Client: A lone cysteine sits in the site I want to cover, on a Cro/Cl family transcriptional regulator from Halieaceae.

The target sequence is: MTIEEVLKIWTPARLSEVLGTSIQNVCGWMREDRIPMGRQYELQVKSGGRLQASNFDPERDYLANGQRRGRRQP

My starting minibinder, 86 residues long, is: MSLSKKERLEKIKAALAIQKEALEAAKKQGADEDVIDTIAAFVSNLEDVIANPDSYDTDDAADDAEVMVIYLRKLFKENGIKFSGF

Predicted starting complex, target first:
């Protein structure tokens, strides 16, 4: 999913509330056009599947060689 | 990219002034609550940057201020809100 697609469902203020994150974080996603993987999964669920996580690959993500995935450093 | 911290803060202050006017215009035109709350959150964020500049990356904050204006221009068009400051 892109931030543009997400913002068609929730305005930045509502997105901040839905995810329990700061408006600064939302603005950073708007600037970089990149949403952290854990947040994309959360939005996929909360959108009832209207949004799809774009970096998630069940085969690759489940068969990874033991490295951590889907989290960004704070 | 060669802007000084002082120049970045002035850019943020200019964007804040425009967004405060946009907030008033949106309220006067009966904009949806989601629109109003978004502008208010953007204004509050820029106010905090100006009040606490050492707590923020001012390059990122100045870029965010531009992103906010671009987004609000689109949001106003989509919601039929008239504002000449964008």
């Amino acid at each position: 999913m892109t931030i543009e697609e997400v913002l068609k469902i929730w305005t930045p203020a509502r997105l901040s509330e839905v995810l329990g994150t700061s408006i600064q974080n939302v603005c950073g996603w708007m600037r970089e056009d990149r949403i952290p993987m854990g947040r994309q999964y959360e939005l996929q669920v909360k959108s009832g599947g209207r949004l799809q996580a774009s970096n998630f690959d069940p085969e690759r993500d489940y068969l990874a060689n033991g490295q951590r995935r889907g989290r960004r450093q704070p | 990219m060669s802007l000084s911290k002082k120049e970045r803060l002035e850019k943020i202050k200019a964007a804040l002034a425009i967004q405060k006017e946009a907030l008033e215009a949106a309220k006067k035109q009966g904009a949806d609550e989601d629109v109003i709350d978004t502008i208010a959150a953007f204004v509050s964020n820029l106010e905090d940057v100006i009040a606490n500049p050492d707590s923020y990356d001012t390059d990122d904050a100045a870029d965010d201020a531009e992103v906010m204006v671009i987004y609000l221009r689109k949001l106003f068009k989509e919601n039929g809100i008239k504002f000449s400051g964008f």

How do they meet?

Consultant: Every structure and outcome here comes from prediction, with nothing measured. The target's Cys27 lies in a nonpolar patch with Pro12, Ile23 and Met30, flanked by Arg14 and Arg31. The binder's second and third helices cover the patch and offer aspartates to both arginines. Each step mutates the parent, meaning the best binder so far.

Client: What does Asp63→Lys do?

Consultant: It ranks about level, so the parent stays. Either side chain rests against target Arg31, suggesting that charge matters little at this position.

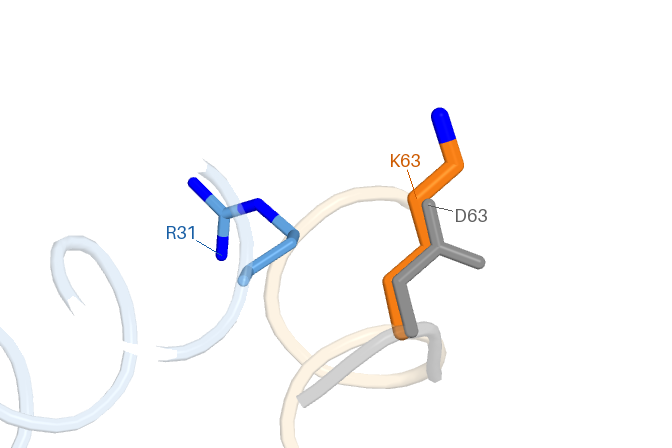
Asp63→Lys beside target Arg31, with the old side chain gray, the new one orange and target residues blue. Throughout, dashed lines are the polar contacts of just the one model drawn; only those that persist from model to model count as bonds in the text.

Client: And Glu33→Tyr + Asp64→Met?

Consultant: Predicted affinity falls sharply. Glu33 only grazes target Arg14, and Tyr33 finds no steady partner. Met64 touches target Cys27, Gly28 and Arg31 but gives up the salt bridge to Arg31. Binder Asp63 takes up that pairing, yet Asp37, Thr38 and Ala41 lose contacts. Neither mutation can be blamed alone.

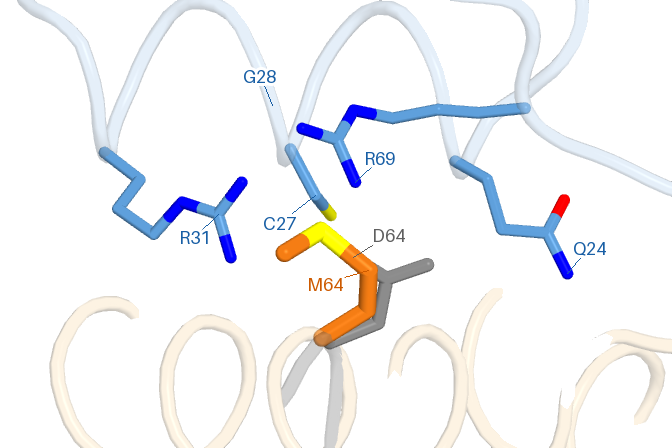
Asp64→Met near target Cys27, Gly28 and Arg31, with the parent overlaid on the new pose.

Client: How about Thr38→Trp + Asp63→Trp?

Consultant: That ranks far lower. In the parent, Thr38 fits against target Pro12 and hydrogen-bonds to Thr11 and the Ala13 backbone, while Asp63 touches target Arg31. The variant has no reliable placement, so crowding by tryptophan is only a plausible explanation.

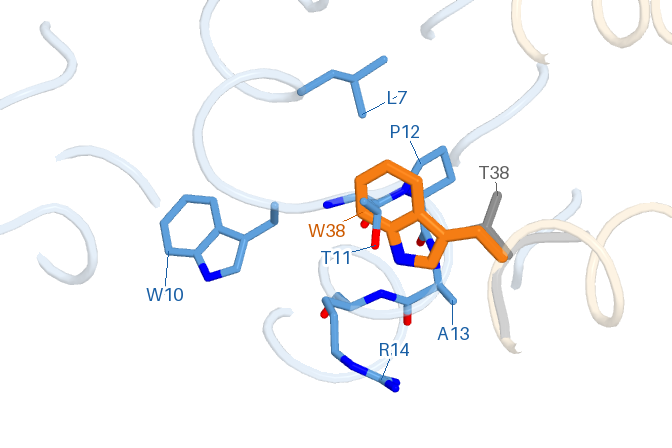
Thr38→Trp overlaid on the parent's pose, near target Thr11, Pro12 and Ala13.

Client: What happens with Thr38→Met + Tyr71→Ile?

Consultant: The pair is predicted to be severely damaging, and its docking is uncertain. Methionine lacks threonine's hydrogen-bonding hydroxyl, and isoleucine may not span target Leu7, Pro12 and Met30 as the tyrosine ring does.

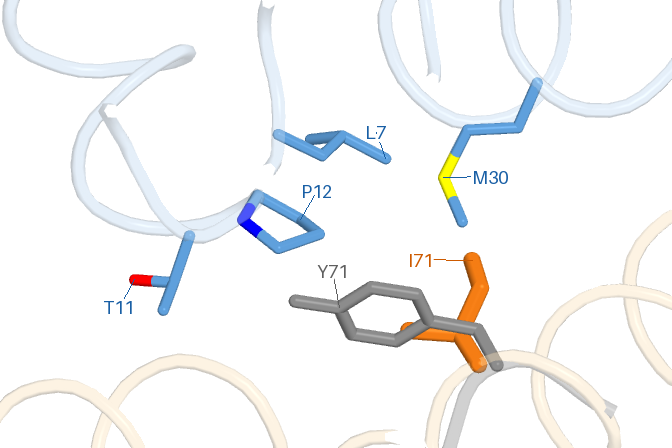
Tyr71→Ile overlaid on the parent's pose, near target Leu7, Pro12 and Met30.

Client: Asp34→Phe + Lys74→Arg?

Consultant: This also ranks far lower, with no trustworthy arrangement of the complex. The parent's Asp34 touches target Thr11 and forms a salt bridge with Arg14, while its Lys74 pairs with target Glu4. Arginine preserves the charge, so I suspect the lost aspartate, though the mutations are not separated.

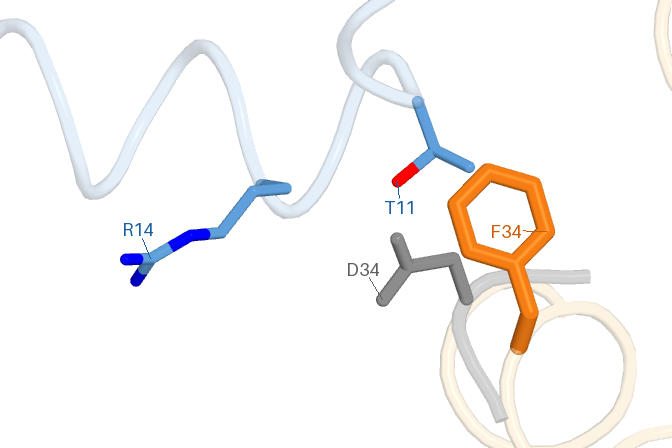
Asp34→Phe beside target Thr11 and Arg14.

Client: Where does Phe42→Tyr + Asn45→Asp rank?

Consultant: Far below the parent. Tyr42 keeps target Pro12 and Ile23 but loses Cys27, and Asp45 loses the hydrogen bond to target Gln24. The binder shifts, and its Asp60 and Asp63 leave target Arg31. An added hydroxyl and charge may be poorly suited to this nonpolar patch.

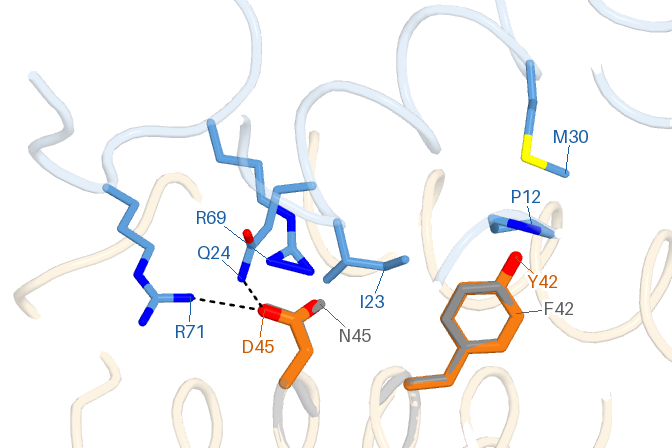
Phe42→Tyr + Asn45→Asp near target Pro12, Ile23 and Gln24, with the parent overlaid on the new pose.

Client: What about Ile50→Leu + Met68→Gln?

Consultant: Predicted affinity rises, and this becomes the parent. Position 50 has no lasting contact with the target in either form, and Gln68 lies against target Cys27 as methionine does. The contacts do not explain the gain.

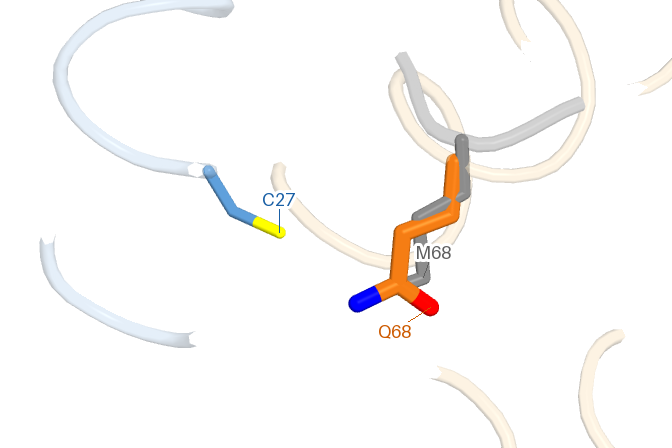
Met68→Gln beside target Cys27.

Client: And Asp60→Ser + Val67→Ala?

Consultant: It ranks lower. Ser60 forfeits the salt bridge to target Arg31. Val67 nestles against target Met30 and Arg31, whereas alanine merely brushes Met30. Binder Phe42 gains contact with that methionine, apparently too little to compensate.

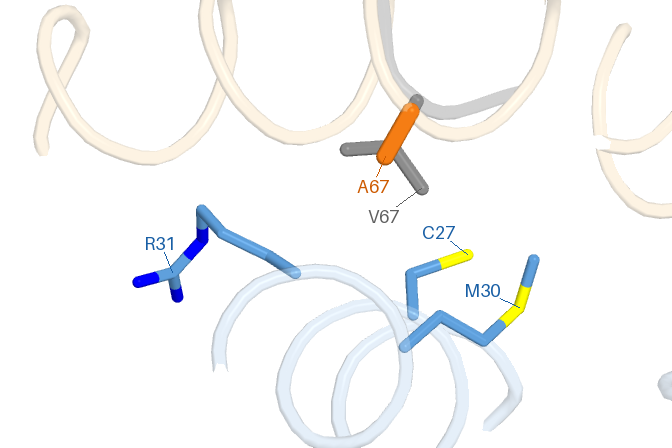
Val67→Ala near target Cys27, Met30 and Arg31.

Client: How does Asp37→Tyr + Ala41→Phe fare?

Consultant: Predicted affinity falls steeply. Tyr37 gains a hydrogen bond to target Glu17, and Phe41 reaches target Ala13 and Ser16 as well as Ile23. However, position 37 loses its salt bridge to target Arg14, and binder Asp34 and Thr38 lose contacts too. New interactions, here and elsewhere, seem not to repay those they displace.

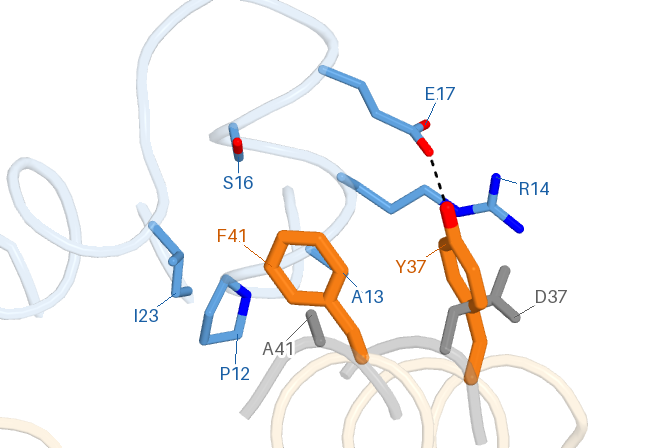
Asp37→Tyr + Ala41→Phe near target Ala13, Arg14, Ser16, Glu17 and Ile23.

Client: What comes of Asp60→Ala + Tyr71→Phe?

Consultant: This step is predicted to be damaging. Phe71 retains the ring's contacts with target Leu7, Pro12 and Met30, while Ala60 cannot form the salt bridge to target Arg31. Both steps that remove Asp60 rank lower, which hints at its value, but the missing tyrosine hydroxyl could also matter.

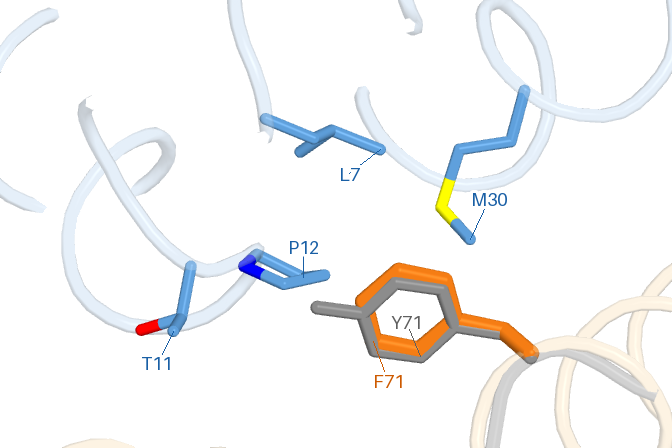
Tyr71→Phe near target Leu7, Pro12 and Met30.

Client: And Asn45→Leu?

Consultant: It ranks higher and is carried forward. In the current parent, Asn45 touches target Ile23 and Gln24 without the hydrogen bond seen at the start. Leucine keeps both neighbors, probably matching Ile23 better than an unpaired amide does.

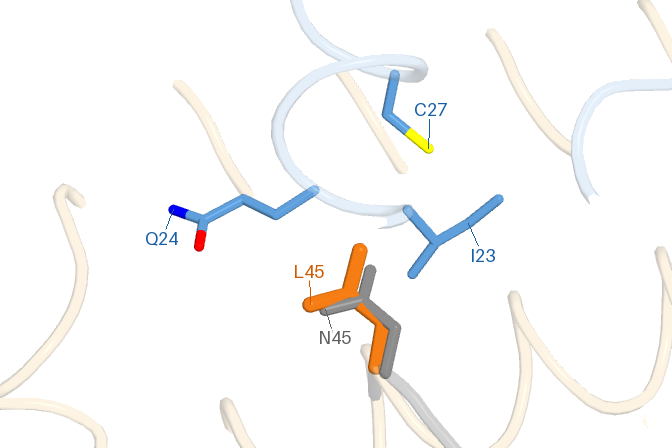
Asn45→Leu near target Ile23, Gln24 and Cys27.

Client: What does Glu33→Gln + Tyr71→Asp do?

Consultant: It brings a large fall in predicted affinity. Asp71 keeps only target Met30, losing Leu7 and Pro12, and a short, charged side chain likely suits that greasy surface poorly. Position 33 also loses its faint touch on target Arg14, and binder Asp34 stops packing against that arginine.

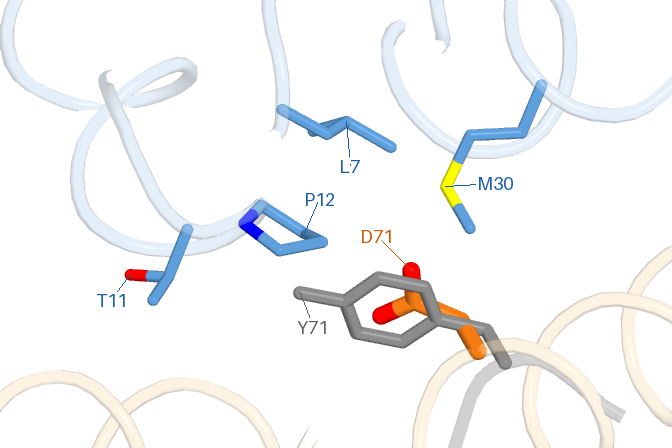
Tyr71→Asp near target Leu7, Pro12 and Met30.

Client: Asp37→Asn + Phe42→Leu?

Consultant: The variant ranks much lower. Neutral Asn37 loses the salt bridge to target Arg14. Phe42 spans target Pro12, Ile23, Cys27 and Met30, but leucine reaches only Ile23. Either loss could account for the drop.

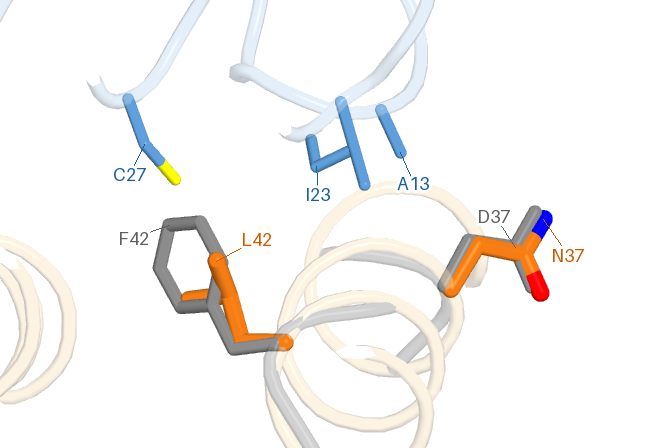
Asp37→Asn + Phe42→Leu near target Ala13, Ile23 and Cys27, with the parent overlaid on the new pose.

Client: What about Asp63→Lys on this parent?

Consultant: It is again predicted to be tolerated, with no real gain, and is not kept. Lysine touches target Arg31 just as aspartate does, and there is no salt bridge here to lose.

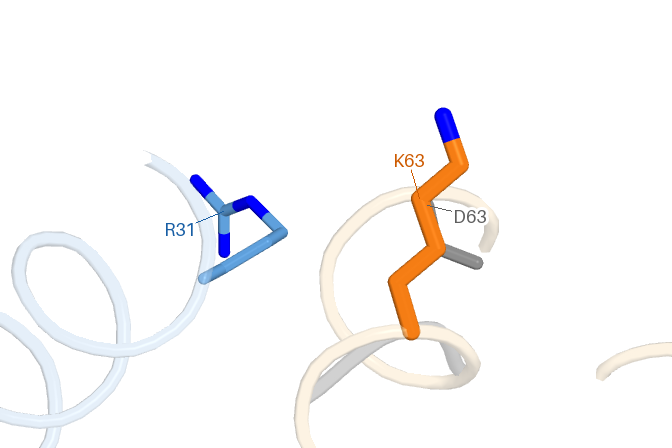
Asp63→Lys beside target Arg31.

Client: How does Thr38→Asn compare?

Consultant: It ranks lower. Asparagine keeps the hydrogen bond to the target's Ala13 backbone but not the one to Thr11, and binder Asp34, Ala41 and Asp60 lose contacts. Its different shape may unsettle the surrounding fit.

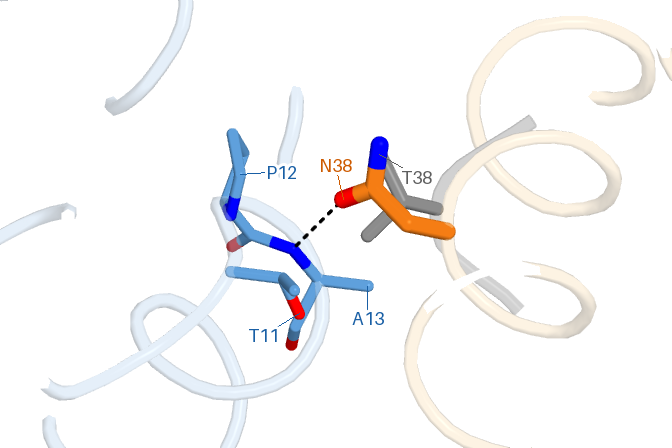
Thr38→Asn near target Thr11, Pro12 and Ala13.

Client: And Arg8→Gln + Ala41→Leu?

Consultant: Together they are predicted to be advantageous, and both join the parent. Leu41 adds target Ala13 to alanine's contact with Ile23, although binder Thr38 loses its hydrogen bond to target Thr11. Position 8 makes no stable target contact either way, so fuller packing at 41 is the likelier cause, though it is not isolated.

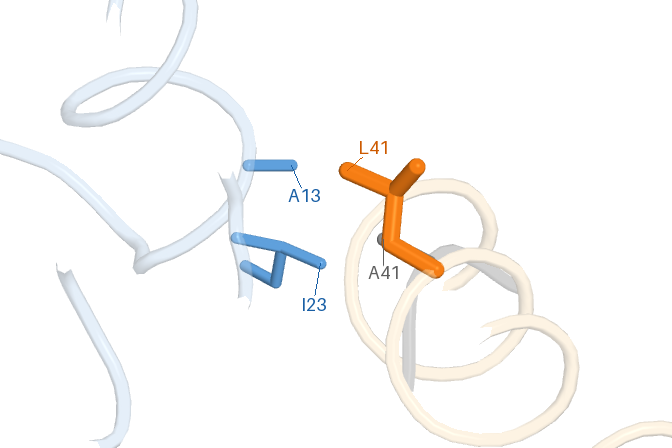
Ala41→Leu beside target Ala13 and Ile23.

Client: What happens with Leu41→Val + Tyr56→Phe?

Consultant: Predicted affinity falls. Val41 still meets target Ala13 and Ile23, and Phe56, in a binder loop, still meets target Gln24. Binder Thr38 even regains its bond to target Thr11, so the contacts leave this result unexplained.

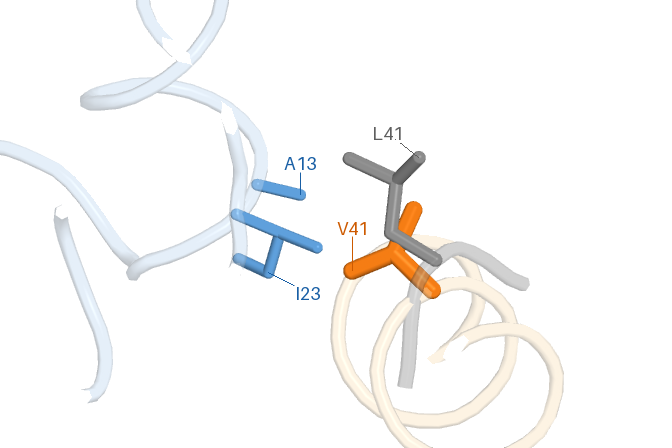
Leu41→Val beside target Ala13 and Ile23.

Client: Which design comes out best overall?

Consultant: The one carrying Arg8→Gln + Ala41→Leu + Asn45→Leu + Ile50→Leu + Met68→Gln. It ranks far higher than the start, and its interface is predicted with confidence.

Its sequence is: MSLSKKEQLEKIKAALAIQKEALEAAKKQGADEDVIDTIALFVSLLEDVLANPDSYDTDDAADDAEVQVIYLRKLFKENGIKFSGF

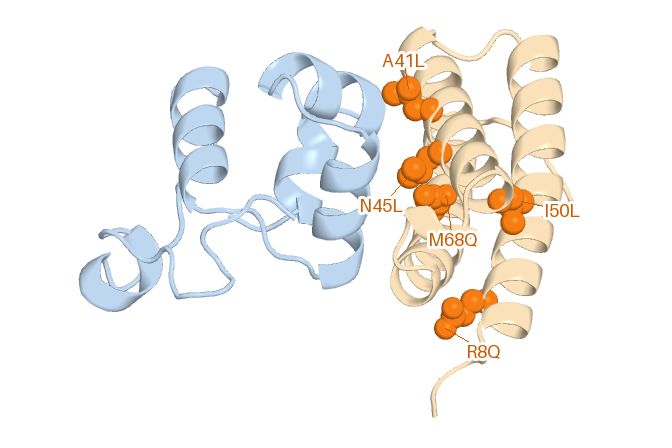
The final complex, with the target pale blue, the binder pale orange and side chains that differ from the start as orange spheres.

Client: So what does this target want from a binder?

Consultant: The predictions favor a nonpolar center with acidic flanks. In the center, the binder's Phe42 covers the patch around target Cys27, and its leucines at 41 and 45 meet target Ile23. Only Leu45 is shown to help on its own. Binder Val67 and an aromatic Tyr71 extend the cover over target Met30, with the ring reaching Leu7 and Pro12.

On the flanks, they favor binder Asp34 and Asp37 facing target Arg14, and Asp60 and Asp64 facing target Arg31, although that evidence comes from paired mutations. Compact threonine is preferred at binder position 38, beside the target's Ala13 backbone, while position 63 accepts either charge.

They argue against removing those salt bridges, enlarging Thr38, or making the side chains at 42 and 71 smaller or more polar. Extra bulk looks useful only where it largely preserves the neighboring contacts.